Mutations in a minibinder against a Gardnerella RelE/ParE family toxin

The target is a type II toxin-antitoxin system RelE/ParE family toxin from Gardnerella.

Target sequence: MLRFKQAVALERVSLVDMFDDIYTNDYAIYNIKSWGCRELFDVIFYTDEDGDKPVREFIKSLDVKLRAKVVSDLHRLEMLGSDAREPLSKHVGNHIFELRTILGSNIVRILYFFDANKIIVATNGFVKKQQKTPRSEILVAMQRRAEYFNRKIGL

Starting binder sequence: DKEREFLKKELKKLREQYFELTGKFFVFFFENGGSLKKMNEEQKKTFFEFMAKMKSLYQQIGEVEKKLQ

None of these binders has been made or assayed, so all structures and binding effects are computed predictions.

1. The starting design serves as the first template, the design to which mutations are added and against which they are judged. F30V alters a phenylalanine in binder helix 1 that lies against target F19, R67, A68 and V71. The variant is predicted to be a worse binder than the template and is dropped. Valine keeps target F19 and A68 and adds V64 but misses R67 and V71, while binder F26 loses target A68 and binder E65 loses target R38. The small side chain probably cannot cover the surface that the ring spans.

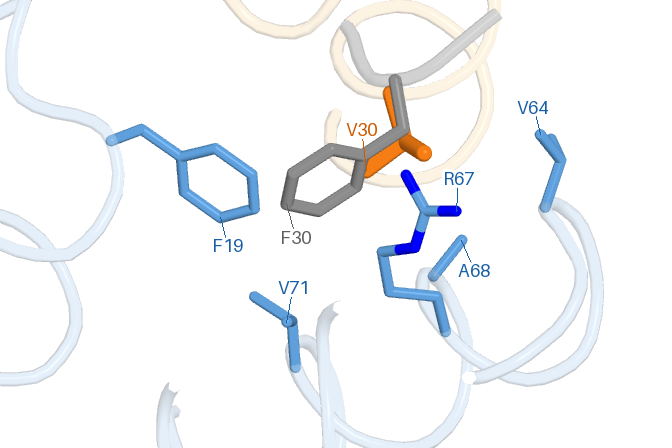
F30V beside target F19, V64, R67, A68 and V71, with the old side chain in gray, the new one in orange and target residues in blue. Dashes in these pictures mark polar contacts in a single prediction; the text goes by what most predictions agree on, which may be fewer bonds.

2. R15L and F29Y enter helix 1 together. Binder R15 rests on target L80, near the like charge of R38, and binder F29 only grazes target F19. Predicted affinity improves, and this variant becomes the template. L15 lightly touches target M79, and Y29 settles against target F19 and I22. Binder Y58 gains a hydrogen bond to the backbone of target R38, while binder Q59 stops packing against target W35. Relief of charge repulsion and the added tyrosine contacts are both plausible causes, but their contributions cannot be separated.

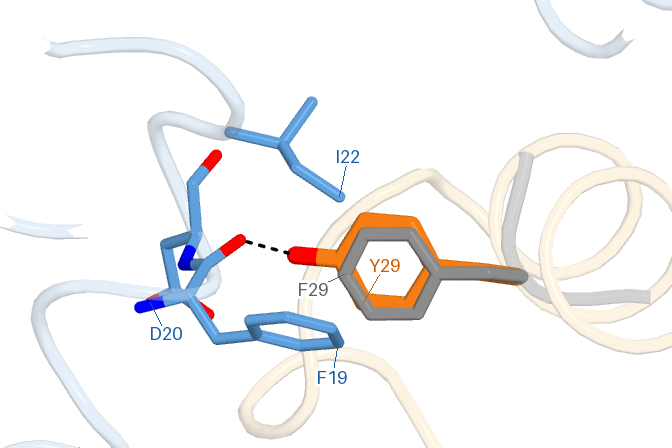
F29Y with target F19, D20 and I22.

3. L15I replaces the new leucine, which makes marginal contact with target M79. In the prediction, the variant underperforms the template, so leucine stays. I15 has no stable contact with the target. So faint a lost contact explains little; isoleucine branches next to the backbone and may simply suit the helix less well.

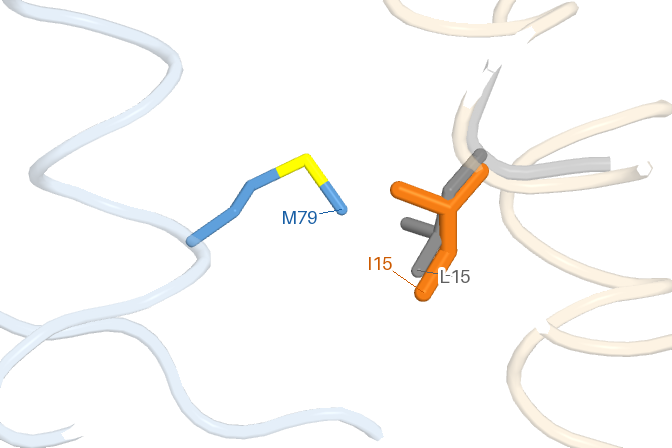
L15I with target M79.

4. F19D changes a helix 1 phenylalanine of the binder that leans on target R76 and M79. With this mutation, binding is expected to become weaker, and the template is kept. D19 still contacts target R76 and forms a salt bridge with it, but no longer reaches M79. The ion pair apparently fails to repay the loss of nonpolar packing.

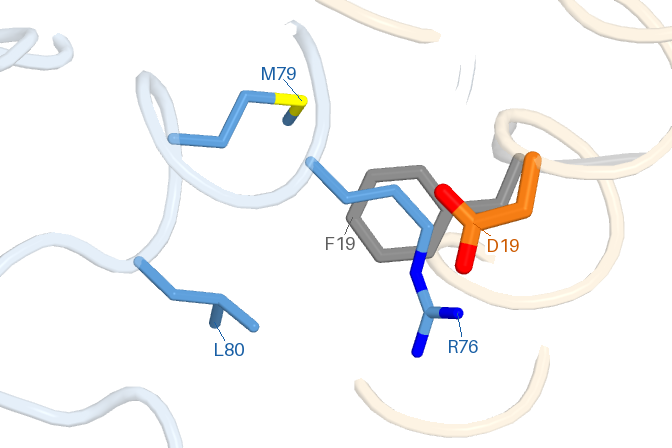
Binder mutation F19D with target R76, M79 and L80.

5. K55V substitutes a helix 2 lysine that lies against target W35. The variant is modelled as a poorer binder than the template and is set aside. V55 still meets W35, but the binder shifts on the target, separating binder Y29 from target I22 and binder M54 from target W35. The long, flexible lysine may fit against the indole ring in a way that a short, branched residue cannot match without moving the binder.

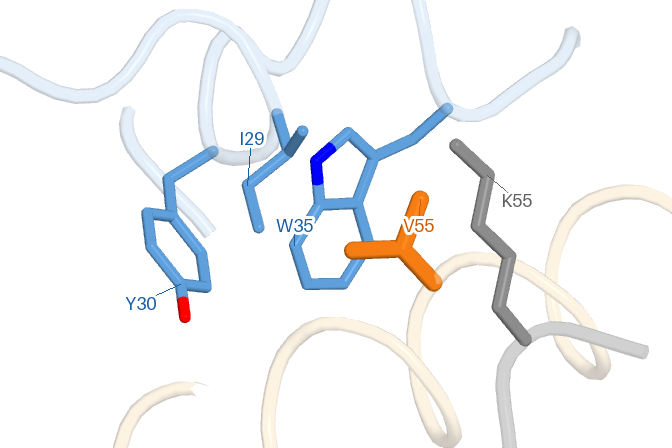
K55V with target I29, Y30 and W35.

6. V27L lengthens a helix 1 valine that contacts target A68. Computed affinity for the target rises, and the variant is the new template. L27 retains A68 and also reaches target K65. The longer side chain probably covers more of this target helix, and leucine's greater helix propensity may help as well.

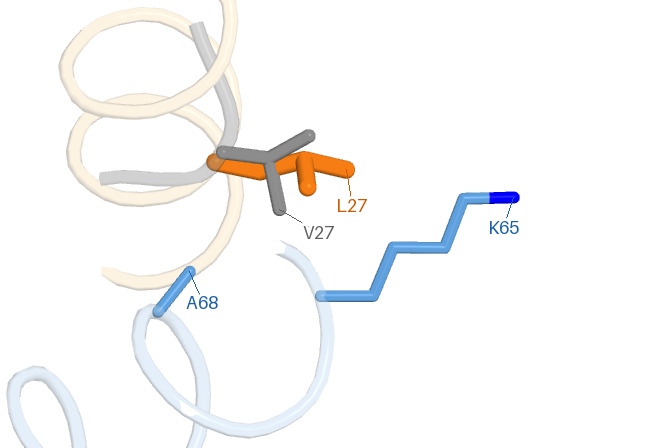
V27L with target K65 and A68.

7. F25M exchanges a helix 1 phenylalanine that has no persistent target contact. The variant is predicted to perform like the template and is not adopted. M25 only brushes target I29, which suggests that this position lies at the margin of the interface, where either hydrophobic residue serves.

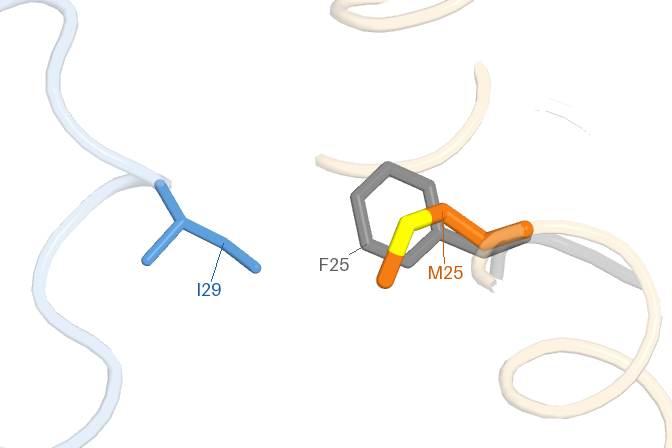
F25M with target I29.

8. G23N and M54V alter a helix 1 glycine that grazes target S72 and a helix 2 methionine that rests on target W35. With both in place, modelled binding is neither tighter nor weaker, and the template stands. N23 remains in slight contact with S72, while V54 packs against target I32 in place of W35. One nonpolar contact may substitute for the other, although opposing effects of the two mutations cannot be excluded.

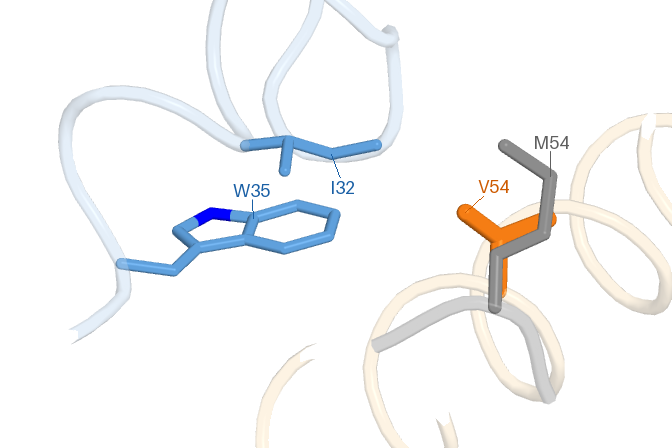
M54V with target I32 and W35.

9. M51K places a charge at a helix 2 position where methionine contacts target W35. The variant is predicted to be about as good a binder as the template and is not carried forward. K51 keeps W35, packs against target I29 and hydrogen-bonds to the I29 backbone. Binder F25 gains target Y30, but binder Y58 loses target L40 and binder E65 stops packing against target R38. These gains and losses may roughly cancel.

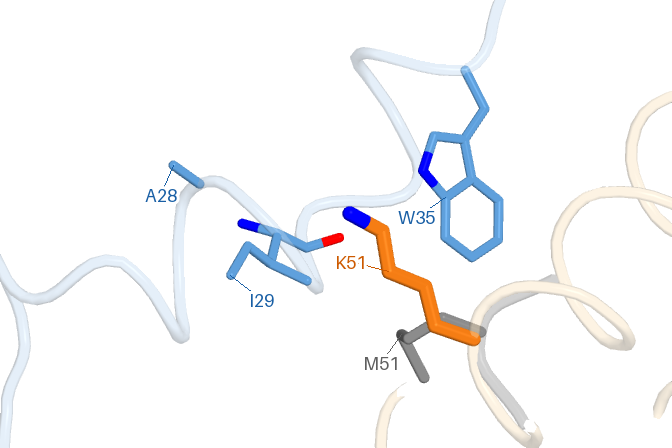
M51K with target A28, I29 and W35.

10. E31D shortens a helix 1 glutamate that sits against target V64. Predicted affinity is reduced, so glutamate is retained. D31 scarcely reaches V64, and binder F19 loses its contact with target L80. Because the charge is unchanged, the likelier causes are shorter reach and aspartate's lower preference for helices.

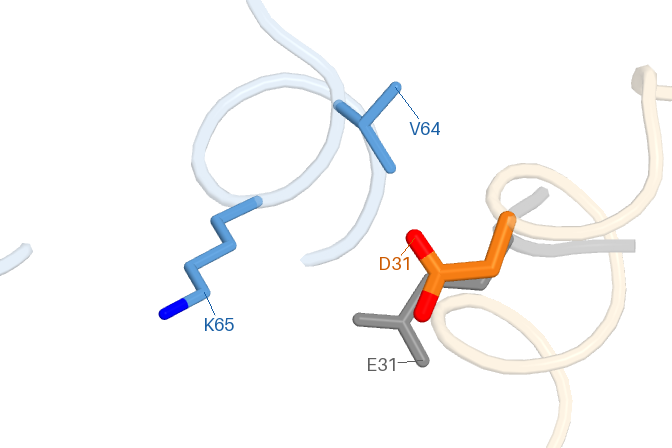
E31D with target V64 and K65.

11. E31K is combined with Y58F. Binder E31 contacts target V64, while Y58 in helix 2 lies among target W35, R38, L40 and M79 and hydrogen-bonds to the R38 backbone. The variant is computed to perform on a par with the template, which remains in use. K31 keeps the V64 contact. F58 gives up the hydrogen bond but preserves the ring's packing and adds target I32. Lysine's long aliphatic stem plausibly provides the reach that aspartate lacks.

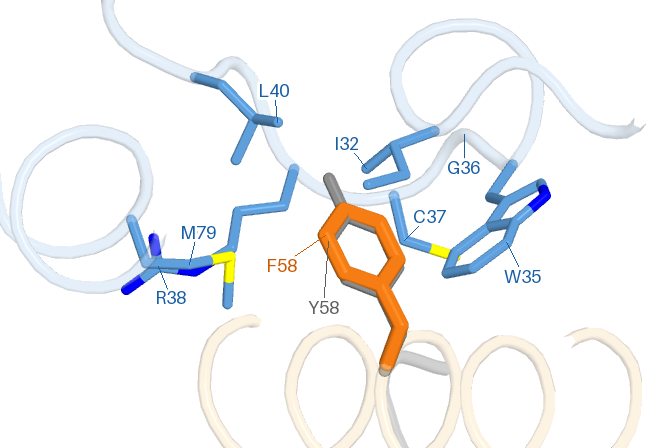
Y58F with target I32, W35, R38, L40 and M79.

12. Y58F alone removes the hydroxyl from the tyrosine that bonds to the target R38 backbone and contacts W35, R38, L40 and M79. Binding is expected to become neither stronger nor weaker, and tyrosine stays. F58 again holds those packing partners and adds target I32, so the hydrogen bond appears dispensable while the ring remains. Together with variant 11, this implies that reversing the charge at binder position 31 has little effect.

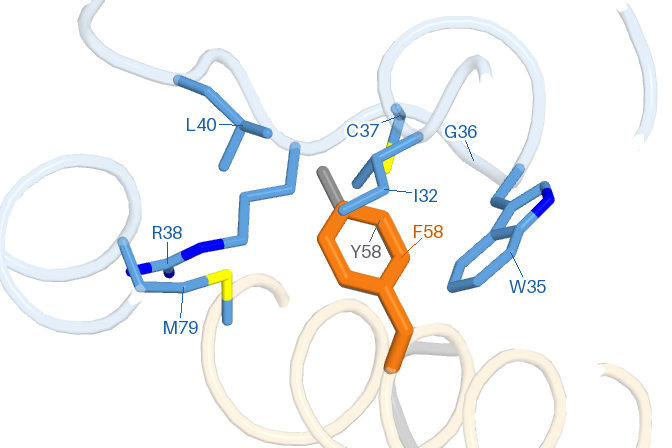
Y58F with target I32, W35 to R38, L40 and M79.

13. S35A changes a serine in the binder's loop that only skims target D20. The variant is modelled as about equal to the template as a binder and is not kept. A35 makes a similarly faint contact with target D21, so the serine hydroxyl probably contributes little.

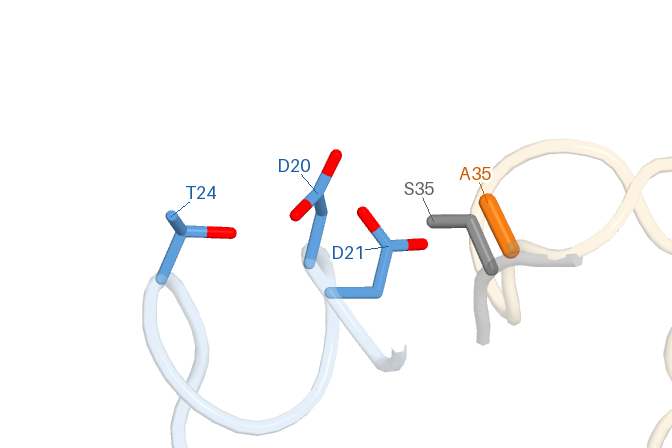
S35A with target D20, D21 and T24.

14. T22A and M51K replace a helix 1 threonine that contacts target H75 and the helix 2 methionine on target W35. Predicted affinity is essentially unchanged, and the template is retained. A22 now has only slight contact with H75, and K51 leaves W35 to graze target Y27 and A28. Both original contacts diminish without evident cost, suggesting that they are secondary.

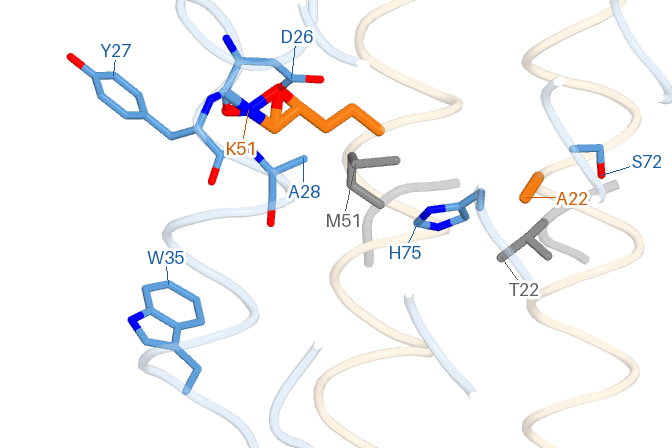
T22A and M51K with target Y27, A28, W35, S72 and H75.

15. Y18F and F30L alter two aromatic residues in helix 1. Binder Y18 hydrogen-bonds to target H75 and rests on H75 and M79, while binder F30 covers target R67, A68 and V71. The variant is predicted to underperform the template by a wide margin and is dropped. F18 loses H75 entirely and contacts target I32 and M79; L30 keeps R67 and A68 but trades V71 for target F19. Binder F26 and Y58 lose target A68 and L40, respectively, and binder M51 gains target Y30. A loosened hold on the target helix bearing V71 and H75 is the likely cause. F30V also loses V71, but neither mutation here can be blamed alone.

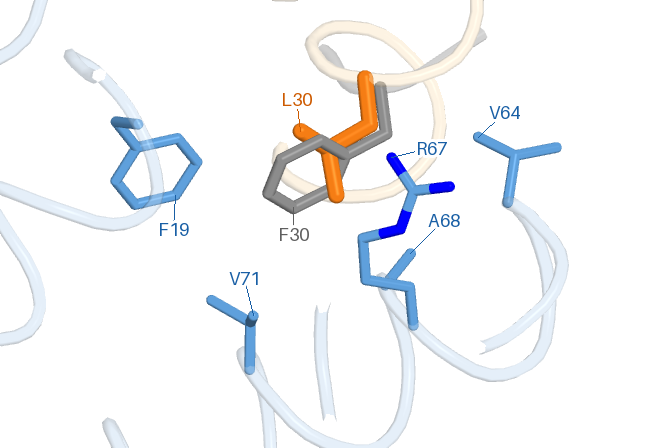
F30L with target F19, V64, R67, A68 and V71.

16. F48N and I61T introduce polar residues into helix 2, where F48 lies against target Y27 and I61 just reaches target R38. Once they are introduced, computed binding is no tighter and no weaker, so the template stands. N48 has no lasting target contact, T61 hydrogen-bonds to R38, and binder E65 no longer packs against that arginine. The new bond may offset the lost packing, or these contacts may all be minor.

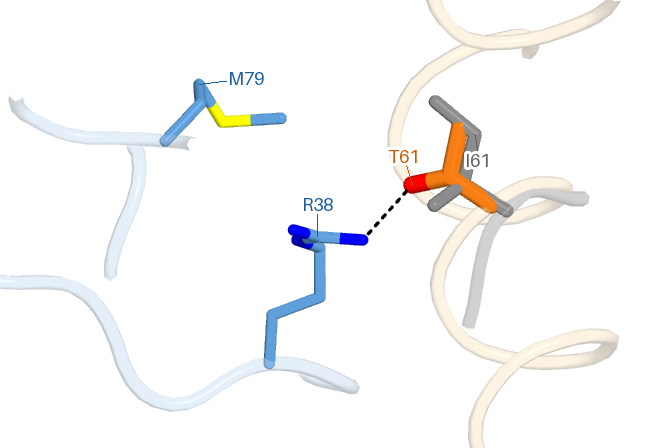
I61T with target R38 and M79.

17. F6K replaces a phenylalanine early in helix 1 that makes no stable contact with the target. The variant is predicted to bind about as well as the template and is not adopted. K6 likewise lacks a steady target partner, which probably explains the tolerance, although the binder's placement on the target shifts.

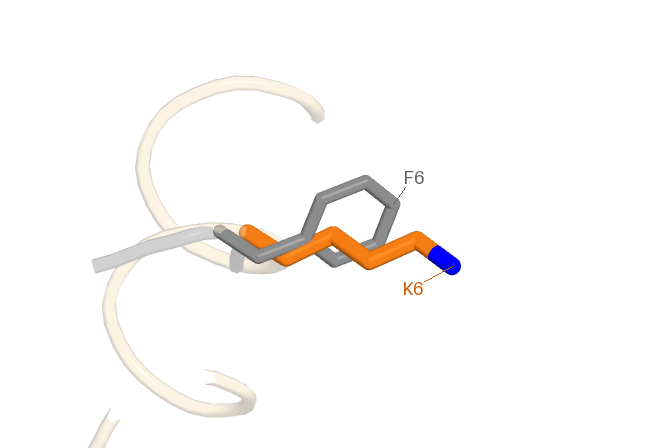
F6K, with no target residue near enough to be shown.

18. S35A and M51K are paired, changing the loop serine that skims target D20 and the methionine that contacts target W35. Expected affinity stays about the same, and the template is kept. A35 now packs against D20, and K51 against target I29 and W35. The added contacts bring no clear benefit, in line with the result for each mutation alone.

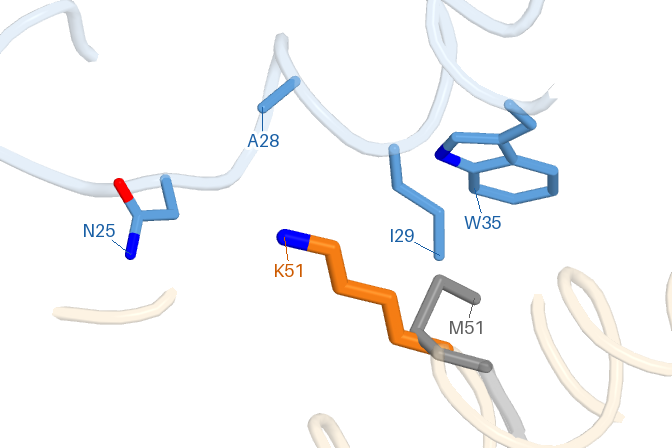
M51K with target N25, A28, I29 and W35.

The best design overall is variant 6, which carries R15L, V27L and F29Y. It is predicted to bind better than the starting design, and its interface is modelled with confidence.

Final binder sequence: DKEREFLKKELKKLLEQYFELTGKFFLFYFENGGSLKKMNEEQKKTFFEFMAKMKSLYQQIGEVEKKLQ

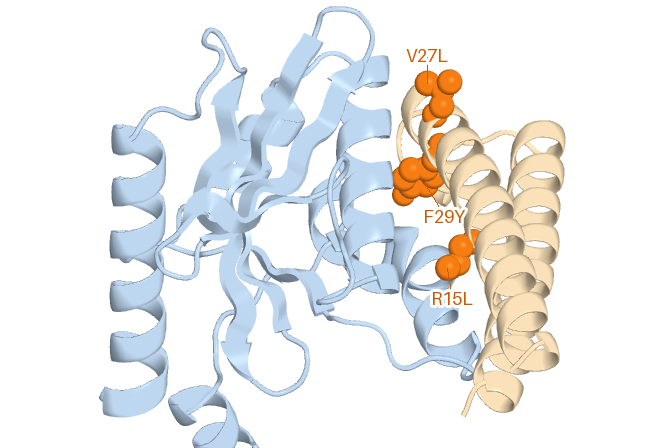
The final complex, with the target in pale blue, the binder in pale orange and the side chains changed by R15L, V27L and F29Y as orange spheres.

The predictions favor a binder that lays large, mostly nonpolar side chains from helix 1 along the target surface from V64 to L80. Binder Y18 engages target H75 and M79, binder F19 covers target R76, M79 and L80, and binder F26 and F30 share target A68 and V71. Leucine is preferred to valine at binder position 27, where it extends to target K65, and position 31 seems to need enough length to reach target V64, with either charge accepted. Binder L15 and Y29 are favored as a pair, possibly because a positive charge near target R38 is removed, since neither is a main contact in the final complex.

In helix 2, the predictions favor keeping K55 against target W35, and accept either tyrosine or phenylalanine at position 58, among target W35, R38, L40 and M79. Binder E65 adds a salt bridge to target R38, though it, like F26, is never mutated here. Binder positions 6, 22, 23, 25, 35, 48, 51, 54 and 61 tolerate the mutations tried, some only examined in pairs, and variants with new hydrogen bonds from 51 or 61 show no net predicted gain. The changes the predictions disfavor are isoleucine at 15, valine at 30 or 55, aspartate at 19 or 31 and, most strongly, Y18F together with F30L.